# Design review of a minibinder against a Rotaria EGF-like domain-containing protein

The target was an EGF-like domain-containing protein from Rotaria, possibly a single domain of it. Its site combined short strands and loops, offering hydrophobic side chains, exposed backbone and a few charges.

Target sequence: MSIVGSVVLSASLYASMYNQSCSACQENRYQTCSSTTNACQCPGNSYWNGSMCQLKLFQNAACRQIDACRSDLNLSCIINSYGEFTQCLIVEMMF

Starting binder, 94 residues: NLLNMFKELRKFAEELIRMLKKEAKEASGKDKRFFERLAAIAETVLRKIERDIAIAASVSASDKEAIEELRENHAEARRQVLQLYMAMLKKKNQ

The predicted pose of the binder on its target:
Amino acid sequence: MSIVGSVVLSASLYASMYNQSCSACQENRYQTCSSTTNACQCPGNSYWNGSMCQLKLFQNAACRQIDACRSDLNLSCIINSYGEFTQCLIVEMMF
Amino acid sequence: NLLNMFKELRKFAEELIRMLKKEAKEASGKDKRFFERLAAIAETVLRKIERDIAIAASVSASDKEAIEELRENHAEARRQVLQLYMAMLKKKNQ
């Protein structure tokens, strides 16, 4: 526990600019300034994985986030009966 | 109206979160963890919806690229909220 404060500070120094104003978007994490939101976002067909912008995943790929799958291809990151993310699968619109 | 569509989705997401938290409070063990996990995920989706409401309220009707991006975001968020809702119902029926 004695180093918890130091670890928290170090994590804060590595905090992303994701969703922050476009003053210092991090190109090394593939962030771009969105003219729509005026905030640092991921480019089209990518998502923020907590550390960097990553390309959205195709069908049957293992996924760990609700927004990790190619939604433009009607793929969703399916949640199992334990509340855990599994893989990208096609989900038909119900309405 | 795109703004109204987001506001309706926000209301549904807020109600879903309330239902999930109620189920979590009443459950124990692995079921409690299931509902807590879904509630946390639903809150991340709600924050994205709230961001898009702010954008939709200020976007120019002539900015067709921004409007199309908002439509895509709405469709994605709607699918996410519906998946979470169906997962909750499926769990409750088990």
């Amino acid at each position: 526990m004695s180093i918890v404060g130091s670890v928290v500070l170090s994590a804060s120094l590595y905090a992303s600019m994701y969703n922050q104003s476009c003053s210092a978007c991090q190109e090394n994490r593939y962030q771009t300034c969105s003219s729509t939101t005026n905030a640092c976002q991921c480019p089209g067909n990518s998502y923020w994985n907590g550390s960097m912008c990553q390309l959205k995943l195709f069908q049957n790929a293992a996924c760990r986030q609700i927004d990790a799958c190619r939604s433009d291809l009607n793929l969703s990151c399916i949640i199992n009966s334990y509340g855990e993310f599994t893989q990208c699968l096609i989900v038909e619109m119900m309405f | 109206n795109l703004l109204n569509m987001f506001k309706e989705l926000r209301k549904f997401a807020e109600e879903l979160i309330r239902m999930l938290k109620k189920e979590a409070k009443e459950a124990s063990g692995k079921d409690k963890r299931f509902f807590e996990r879904l509630a946390a995920i639903a809150e991340t989706v709600l924050r994205k919806i709230e961001r898009d409401i702010a954008i939709a309220a200020s976007v120019s009707a002539s900015d067709k690229e921004a409007i199309e991006e908002l439509r895509e975001n709405h469709a994605e968020a709607r699918r996410q909220v519906l998946q979470l809702y169906m997962a909750m119902l499926k769990k409750k029926n088990q």

The binder's second helix lay against target Ile66, Phe85 and the Ser81–Glu84 loop, while its third met the target's Cys77–Ile79 strand and Met93–Phe95 tail. Residues below belong to the binder unless marked as the target's. All structures and effects on binding were computed, and none was tested experimentally.

Round 1. With Leu38→Tyr/Val45→Ile/Gln83→Met/Met86→Ile swapped in, predicted binding ended up far weaker than for the starting design, which remained the current lead. Gln83 had hydrogen-bonded to the backbone of target Cys77 and Ile79, while Val45 and Met86 had touched target Ile66 and Met94, respectively. Methionine could not have supplied those hydrogen bonds, but the variant had no reliable pose and no substitution was isolated.

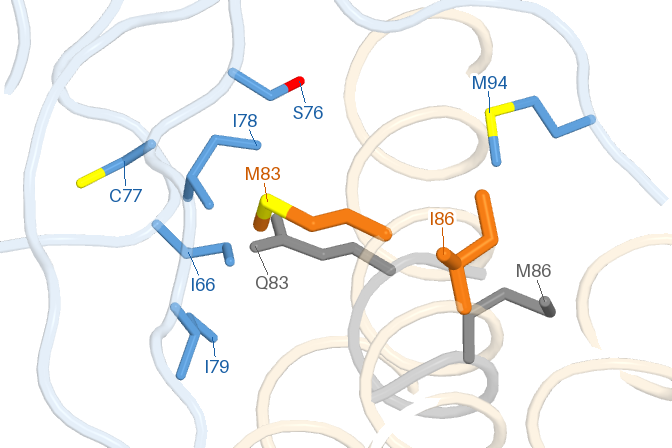
Gln83→Met and Met86→Ile near target Cys77, Ile79 and Met94, with old side chains gray, new ones orange and target residues blue. These views use one predicted model apiece and draw its polar contacts as dashes; a bond that most other predictions lack is treated as absent in the text.

Round 2. Phe34→Tyr/Arg79→Lys was modeled, and the verdict was neutral, leaving the lead unchanged. Tyr34 covered target Ser81, Tyr82 and Gly83 as phenylalanine had. Lys79 kept the hydrogen bond to the target's Ser71 backbone and traded contact with its Met93 for a bond to its Asn74. Preserving a ring and a long, positive side chain apparently sufficed.

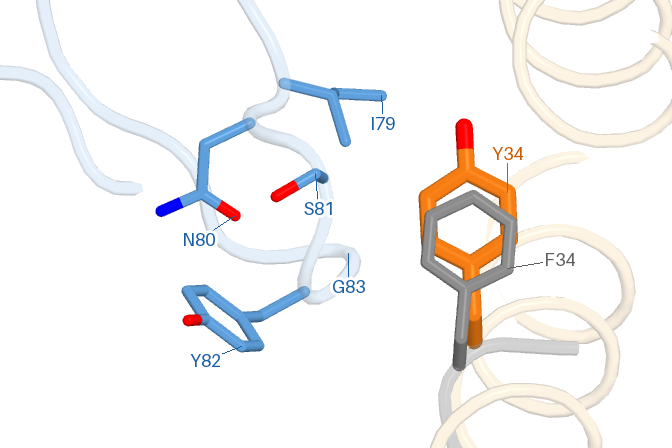
Phe34→Tyr beside target Ser81, Tyr82 and Gly83.

Round 3. The Phe34→Trp/Arg51→Lys/Arg78→Lys/Gln80→Met variant seemed, as modeled, to bind far less strongly than the current lead and was dropped. Arg51 had hydrogen-bonded to target Asn19 and Gln41, Arg78 had rested on target Phe95, and Gln80 had bonded to the target's Ile66 backbone. Lost polar contacts or a bulky tryptophan against the loop might have been responsible, but no dependable complex emerged to show which.

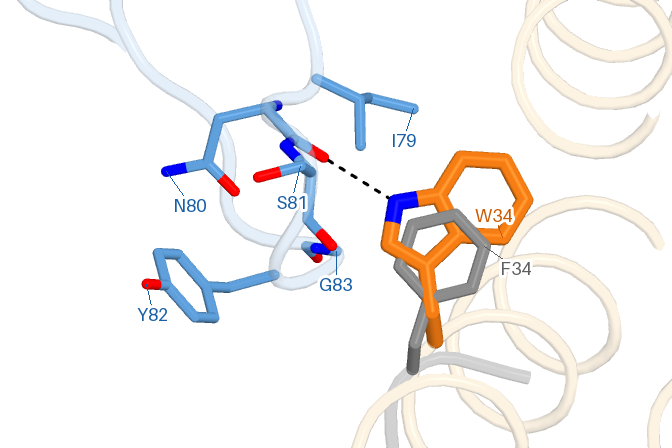
Phe34→Trp beside target Ile79 through Gly83.

Round 4. Against the target, Ile41→Val/Gln80→Lys made for a far worse predicted binder, which could not be placed with confidence and was set aside. Ile41, on the second helix, had nestled against target Ile66 and Phe85, and Gln80 had reached the same Ile66 from the third. Valine may have underfilled this hydrophobic patch, or lysine may have brought an unsuitable charge to its edge.

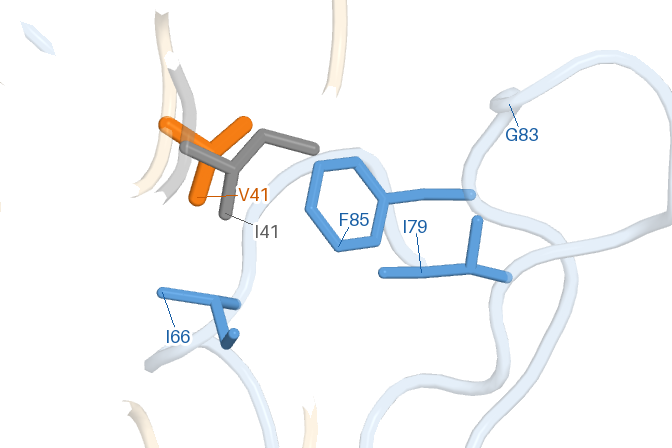
Ile41→Val near target Ile66, Ile79 and Phe85.

Round 5. Swapping in Arg51→Lys/Glu69→Ile left a weaker predicted binder with an uncertain pose, and the lead held. Lysine retained the charge but lacked arginine's branched hydrogen-bonding group, which had bridged target Asn19 and Gln41. Glu69 had only grazed target Thr36, though making that position hydrophobic could also have contributed.

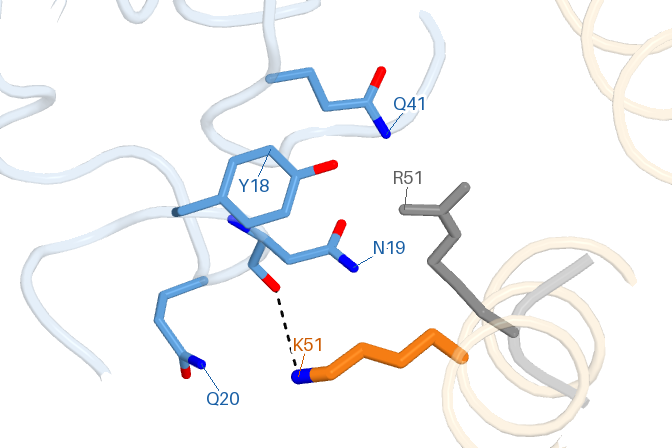
Arg51→Lys near target Asn19 and Gln41.

Round 6. For Phe34→Met/Ile41→Trp/Arg51→Thr/Glu76→Thr, the computed verdict was a large loss, and nothing was kept. The substitutions removed the ring lying on the target loop, the arginine reaching target Asn19, and the glutamate salt-bridged to target Lys56. Tryptophan may also have crowded target Ile66 and Phe85, although no trustworthy pose was available to check.

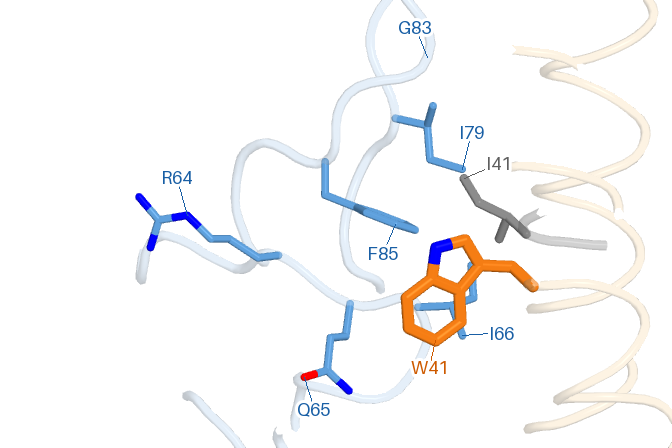
Ile41→Trp near target Ile66, Ile79 and Phe85.

Round 7. The Phe34→Asn/Arg79→Leu variant appeared in the prediction to bind much less strongly than the current lead, found no convincing placement, and was discarded. Unlike the replacements in round 2, asparagine offered no broad face to target Ser81–Gly83, and leucine's side chain could not hydrogen-bond to target Ser71. Either difference could have mattered.

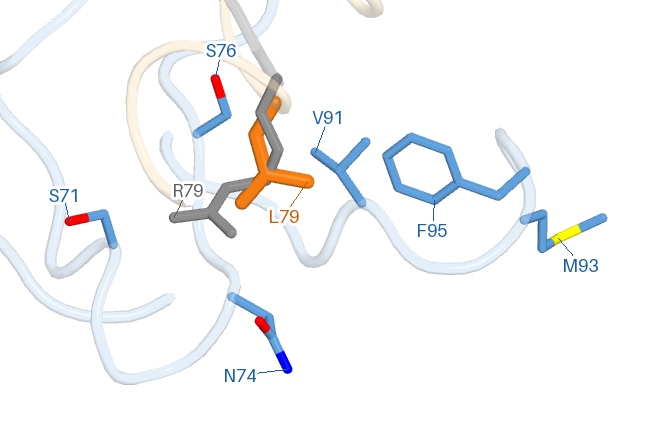
Arg79→Leu near target Ser71, Asn74 and Met93.

Round 8. Phe34→Tyr/Glu76→Asp made for essentially unchanged predicted binding and was not adopted. Tyrosine again preserved the loop contacts. The shorter Asp76 gave up the salt bridge to target Lys56 and hydrogen-bonded to target Ser71, suggesting that the bridge was replaceable in this setting.

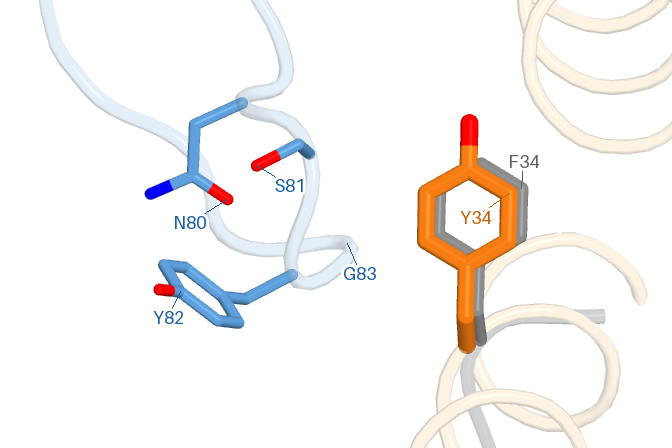
Phe34→Tyr beside target Asn80 through Gly83.

Round 9. With Ile55→Phe/Arg78→Gln/Gln83→Asp/Leu84→Lys in place, the binder came out far weaker in the prediction and was rejected. Ile55 had touched target Thr37, and Arg78 target Phe95. The short, charged Asp83 could not donate glutamine's hydrogen bonds to the target strand, and Lys84 added another charge near hydrophobic target Ile79. Without a reliable pose, these remained possible causes.

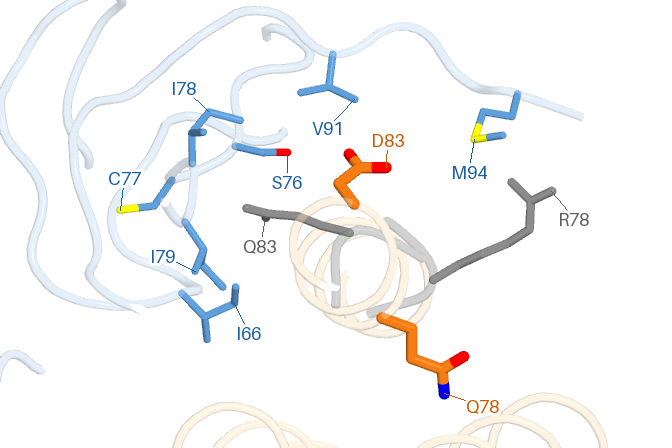
Gln83→Asp and Arg78→Gln, laid onto the earlier design's pose, near target Cys77, Ile79 and Met94.

Round 10. Phe34→Val/Arg37→Met/Ile41→Val/Arg78→Lys was evaluated, and the verdict was a large predicted loss, so the lead stood. Arg37 had bonded to the target's Tyr82 backbone and paired with its Glu84, roles methionine could not fill. Both valines also shrank side chains that had packed against the target. The second helix plausibly lost its grip, though the new arrangement was unresolved.

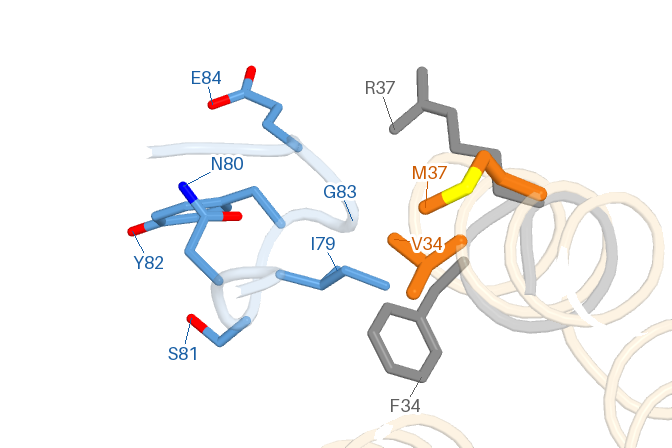
Phe34→Val and Arg37→Met beside target Ser81 through Glu84.

Round 11. The Ala75→Val/Leu82→Gln variant seemed, as modeled, to bind more strongly, and it became the current lead. Leu82 had leaned on target Phe95, whereas Gln82 lay along target Met93, Met94 and Phe95 and hydrogen-bonded to that Met94's backbone. Glutamine probably suited a tail offering both greasy side chains and free peptide groups. Val75 made no lasting target contact, but an indirect contribution was not excluded.

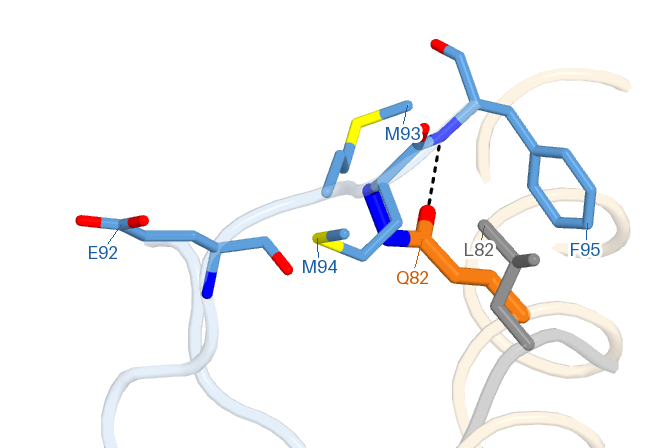
Leu82→Gln beside target Glu92 through Phe95.

Round 12. Against the target, Glu72→Arg/Asn73→Asp/Gln80→Glu/Met88→Phe made for a better predicted binder, and all four were carried forward. Of these, only position 80 steadily touched the target, where glutamate stayed on target Ile66 but approached the like-charged target Asp67. The direct contacts therefore did not explain the gain. Elsewhere, Arg79 gained a bond to the target's Val91 backbone and Gln83 gained packing against its Ile78 and Ile79, perhaps reflecting a shift in fit.

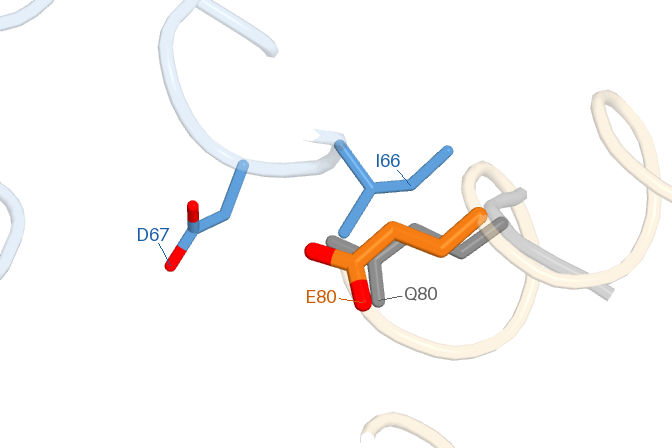
Gln80→Glu beside target Ile66 and Asp67.

Round 13. Swapping in Glu8→Lys/Leu38→Ile/Ala40→Gly/Asp63→Asn gave a stronger predicted binder, which took over as the lead. Leu38 had only brushed target Ile79 and Gly83, while Ile38, branching nearer its backbone, settled against that Ile79. Neighboring Arg37 exchanged its salt bridge to target Glu84 for a bond to the target's Gly83 backbone. Closer hydrophobic packing was a plausible cause, although the other substitutions, none in steady target contact, were not tested separately.

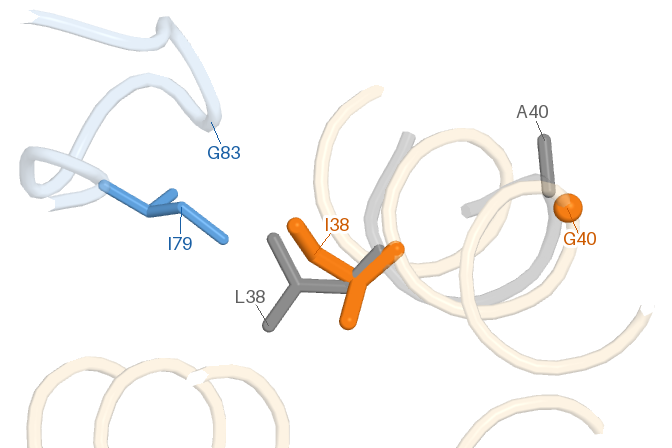
Leu38→Ile and Ala40→Gly with target Ile79 and Gly83.

Round 14. For Arg37→Asn/Ile55→Tyr/Glu69→Asn/Gln82→Arg, the modeled verdict was a loss, and the lead was retained. Arg82 let go of the tail, where glutamine had been bonding to the backbone of target Glu92 and Met94. Asn37 kept the bond to target Tyr82 but not to target Gly83, and Tyr55 and Asn69 no longer packed against target Thr36. The lost backbone bonds may have outweighed a new salt bridge between Lys48 and target Asp67.

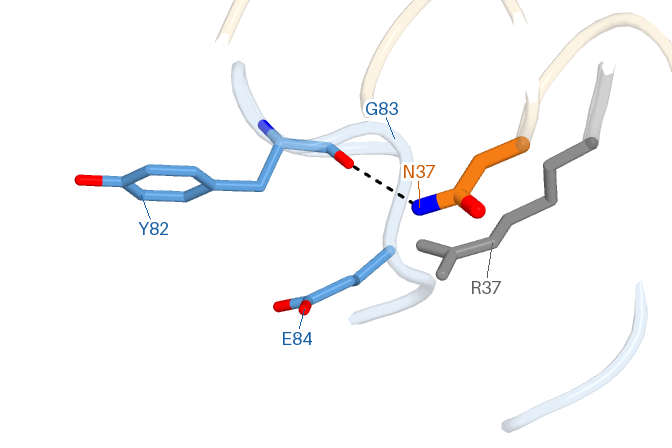
Arg37→Asn beside target Tyr82, Gly83 and Glu84.

Round 15. The Phe12→Tyr/Lys30→His/Arg79→Ile/Tyr85→Arg variant was predicted to bind about as strongly as the current lead and did not replace it. The binder's new Ile79 lost arginine's hydrogen bonds to target Asn74 and Val91 but packed against both, while Tyr12 and Leu9 on the first helix reached target Phe95. His30 and Arg85 made no persistent contact. Added packing may have offset the missing bonds.

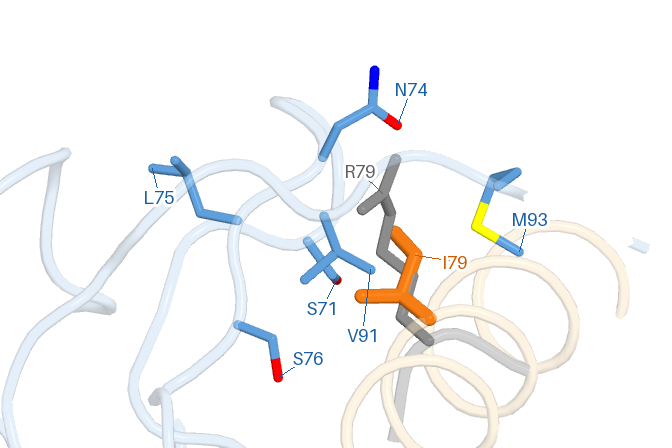
Arg79→Ile near target Ser71, Asn74, Val91 and Met93.

Round 16. Phe12→Met/Arg51→Gln made for about the same computed binding, so the lead stayed. Met12 gained contact with target Phe95, while Gln51 lost the hydrogen bond to target Asn19 and only skimmed the surface. Either the effects canceled or that bond contributed little in this lead.

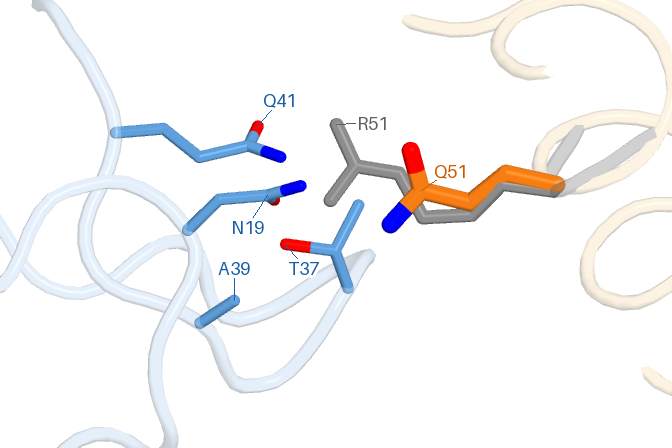
Arg51→Gln near target Asn19, Thr37 and Gln41.

Round 17. With Glu76→Gln/Arg79→Asn/Gln82→Lys/Gln83→Phe swapped in, predicted binding ended up far weaker, and the variant was dropped. Gln76 lost the salt bridge to target Lys56, Asn79 the bonds to target Asn74 and Val91, and Lys82 those to target Glu92 and Met94. Phe83 still lay along the target strand, so the combined loss of polar contacts on the third helix was a likely explanation.

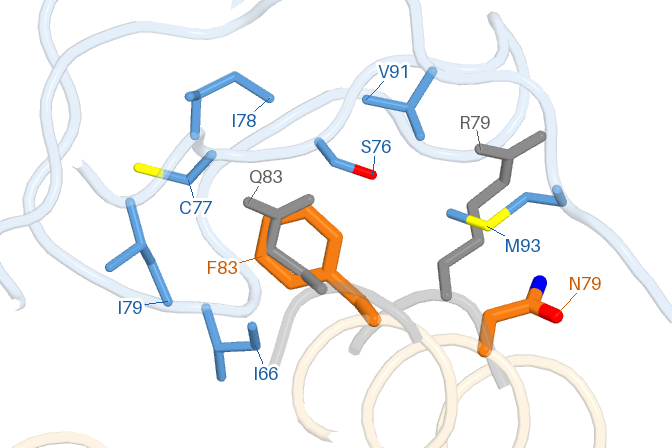
Gln83→Phe and Arg79→Asn near target Cys77, Ile79, Val91 and Met93.

The best design was the lead from round 13, which combined the substitutions of rounds 11, 12 and 13 and was predicted to bind far better than the start, with a confidently modeled interface.

Final sequence: NLLNMFKKLRKFAEELIRMLKKEAKEASGKDKRFFERIAGIAETVLRKIERDIAIAASVSASNKEAIEELRRDHVEARREVQQLYMAFLKKKNQ

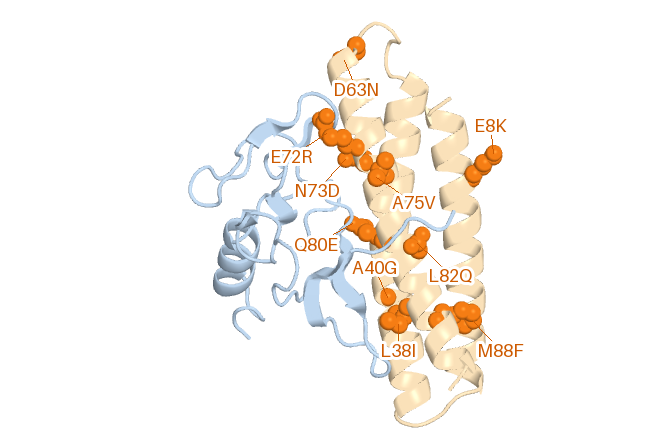
The final complex, with the target pale blue, the binder pale orange and side chains that differ from the start as orange spheres.

On the second helix, the predictions favored phenylalanine or tyrosine at 34 over the target's Ser81–Gly83 loop, arginine at 37 to bond to that loop's backbone, and isoleucines at 38 and 41 against target Ile79, Ile66 and Phe85. On the third, they favored glutamine at 82 for the backbone of the target's tail and glutamine at 83 along its Cys77–Ile79 strand, supported by Arg78 on target Phe95, Glu80 on target Ile66 and an acidic residue at 76. Position 79 carried arginine but accepted lysine or isoleucine, and position 51 accepted glutamine, each alongside other substitutions.

The predictions argued against small side chains at 34, resizing Ile41, lysine or methionine at 80, positive charge at 82, replacing Gln83, and removing several polar contacts at once. Because every round combined substitutions, these preferences were inferences from groups of changes. Together they pointed to a binder that fits the target's hydrophobic patches closely and reaches its exposed backbone with long polar side chains.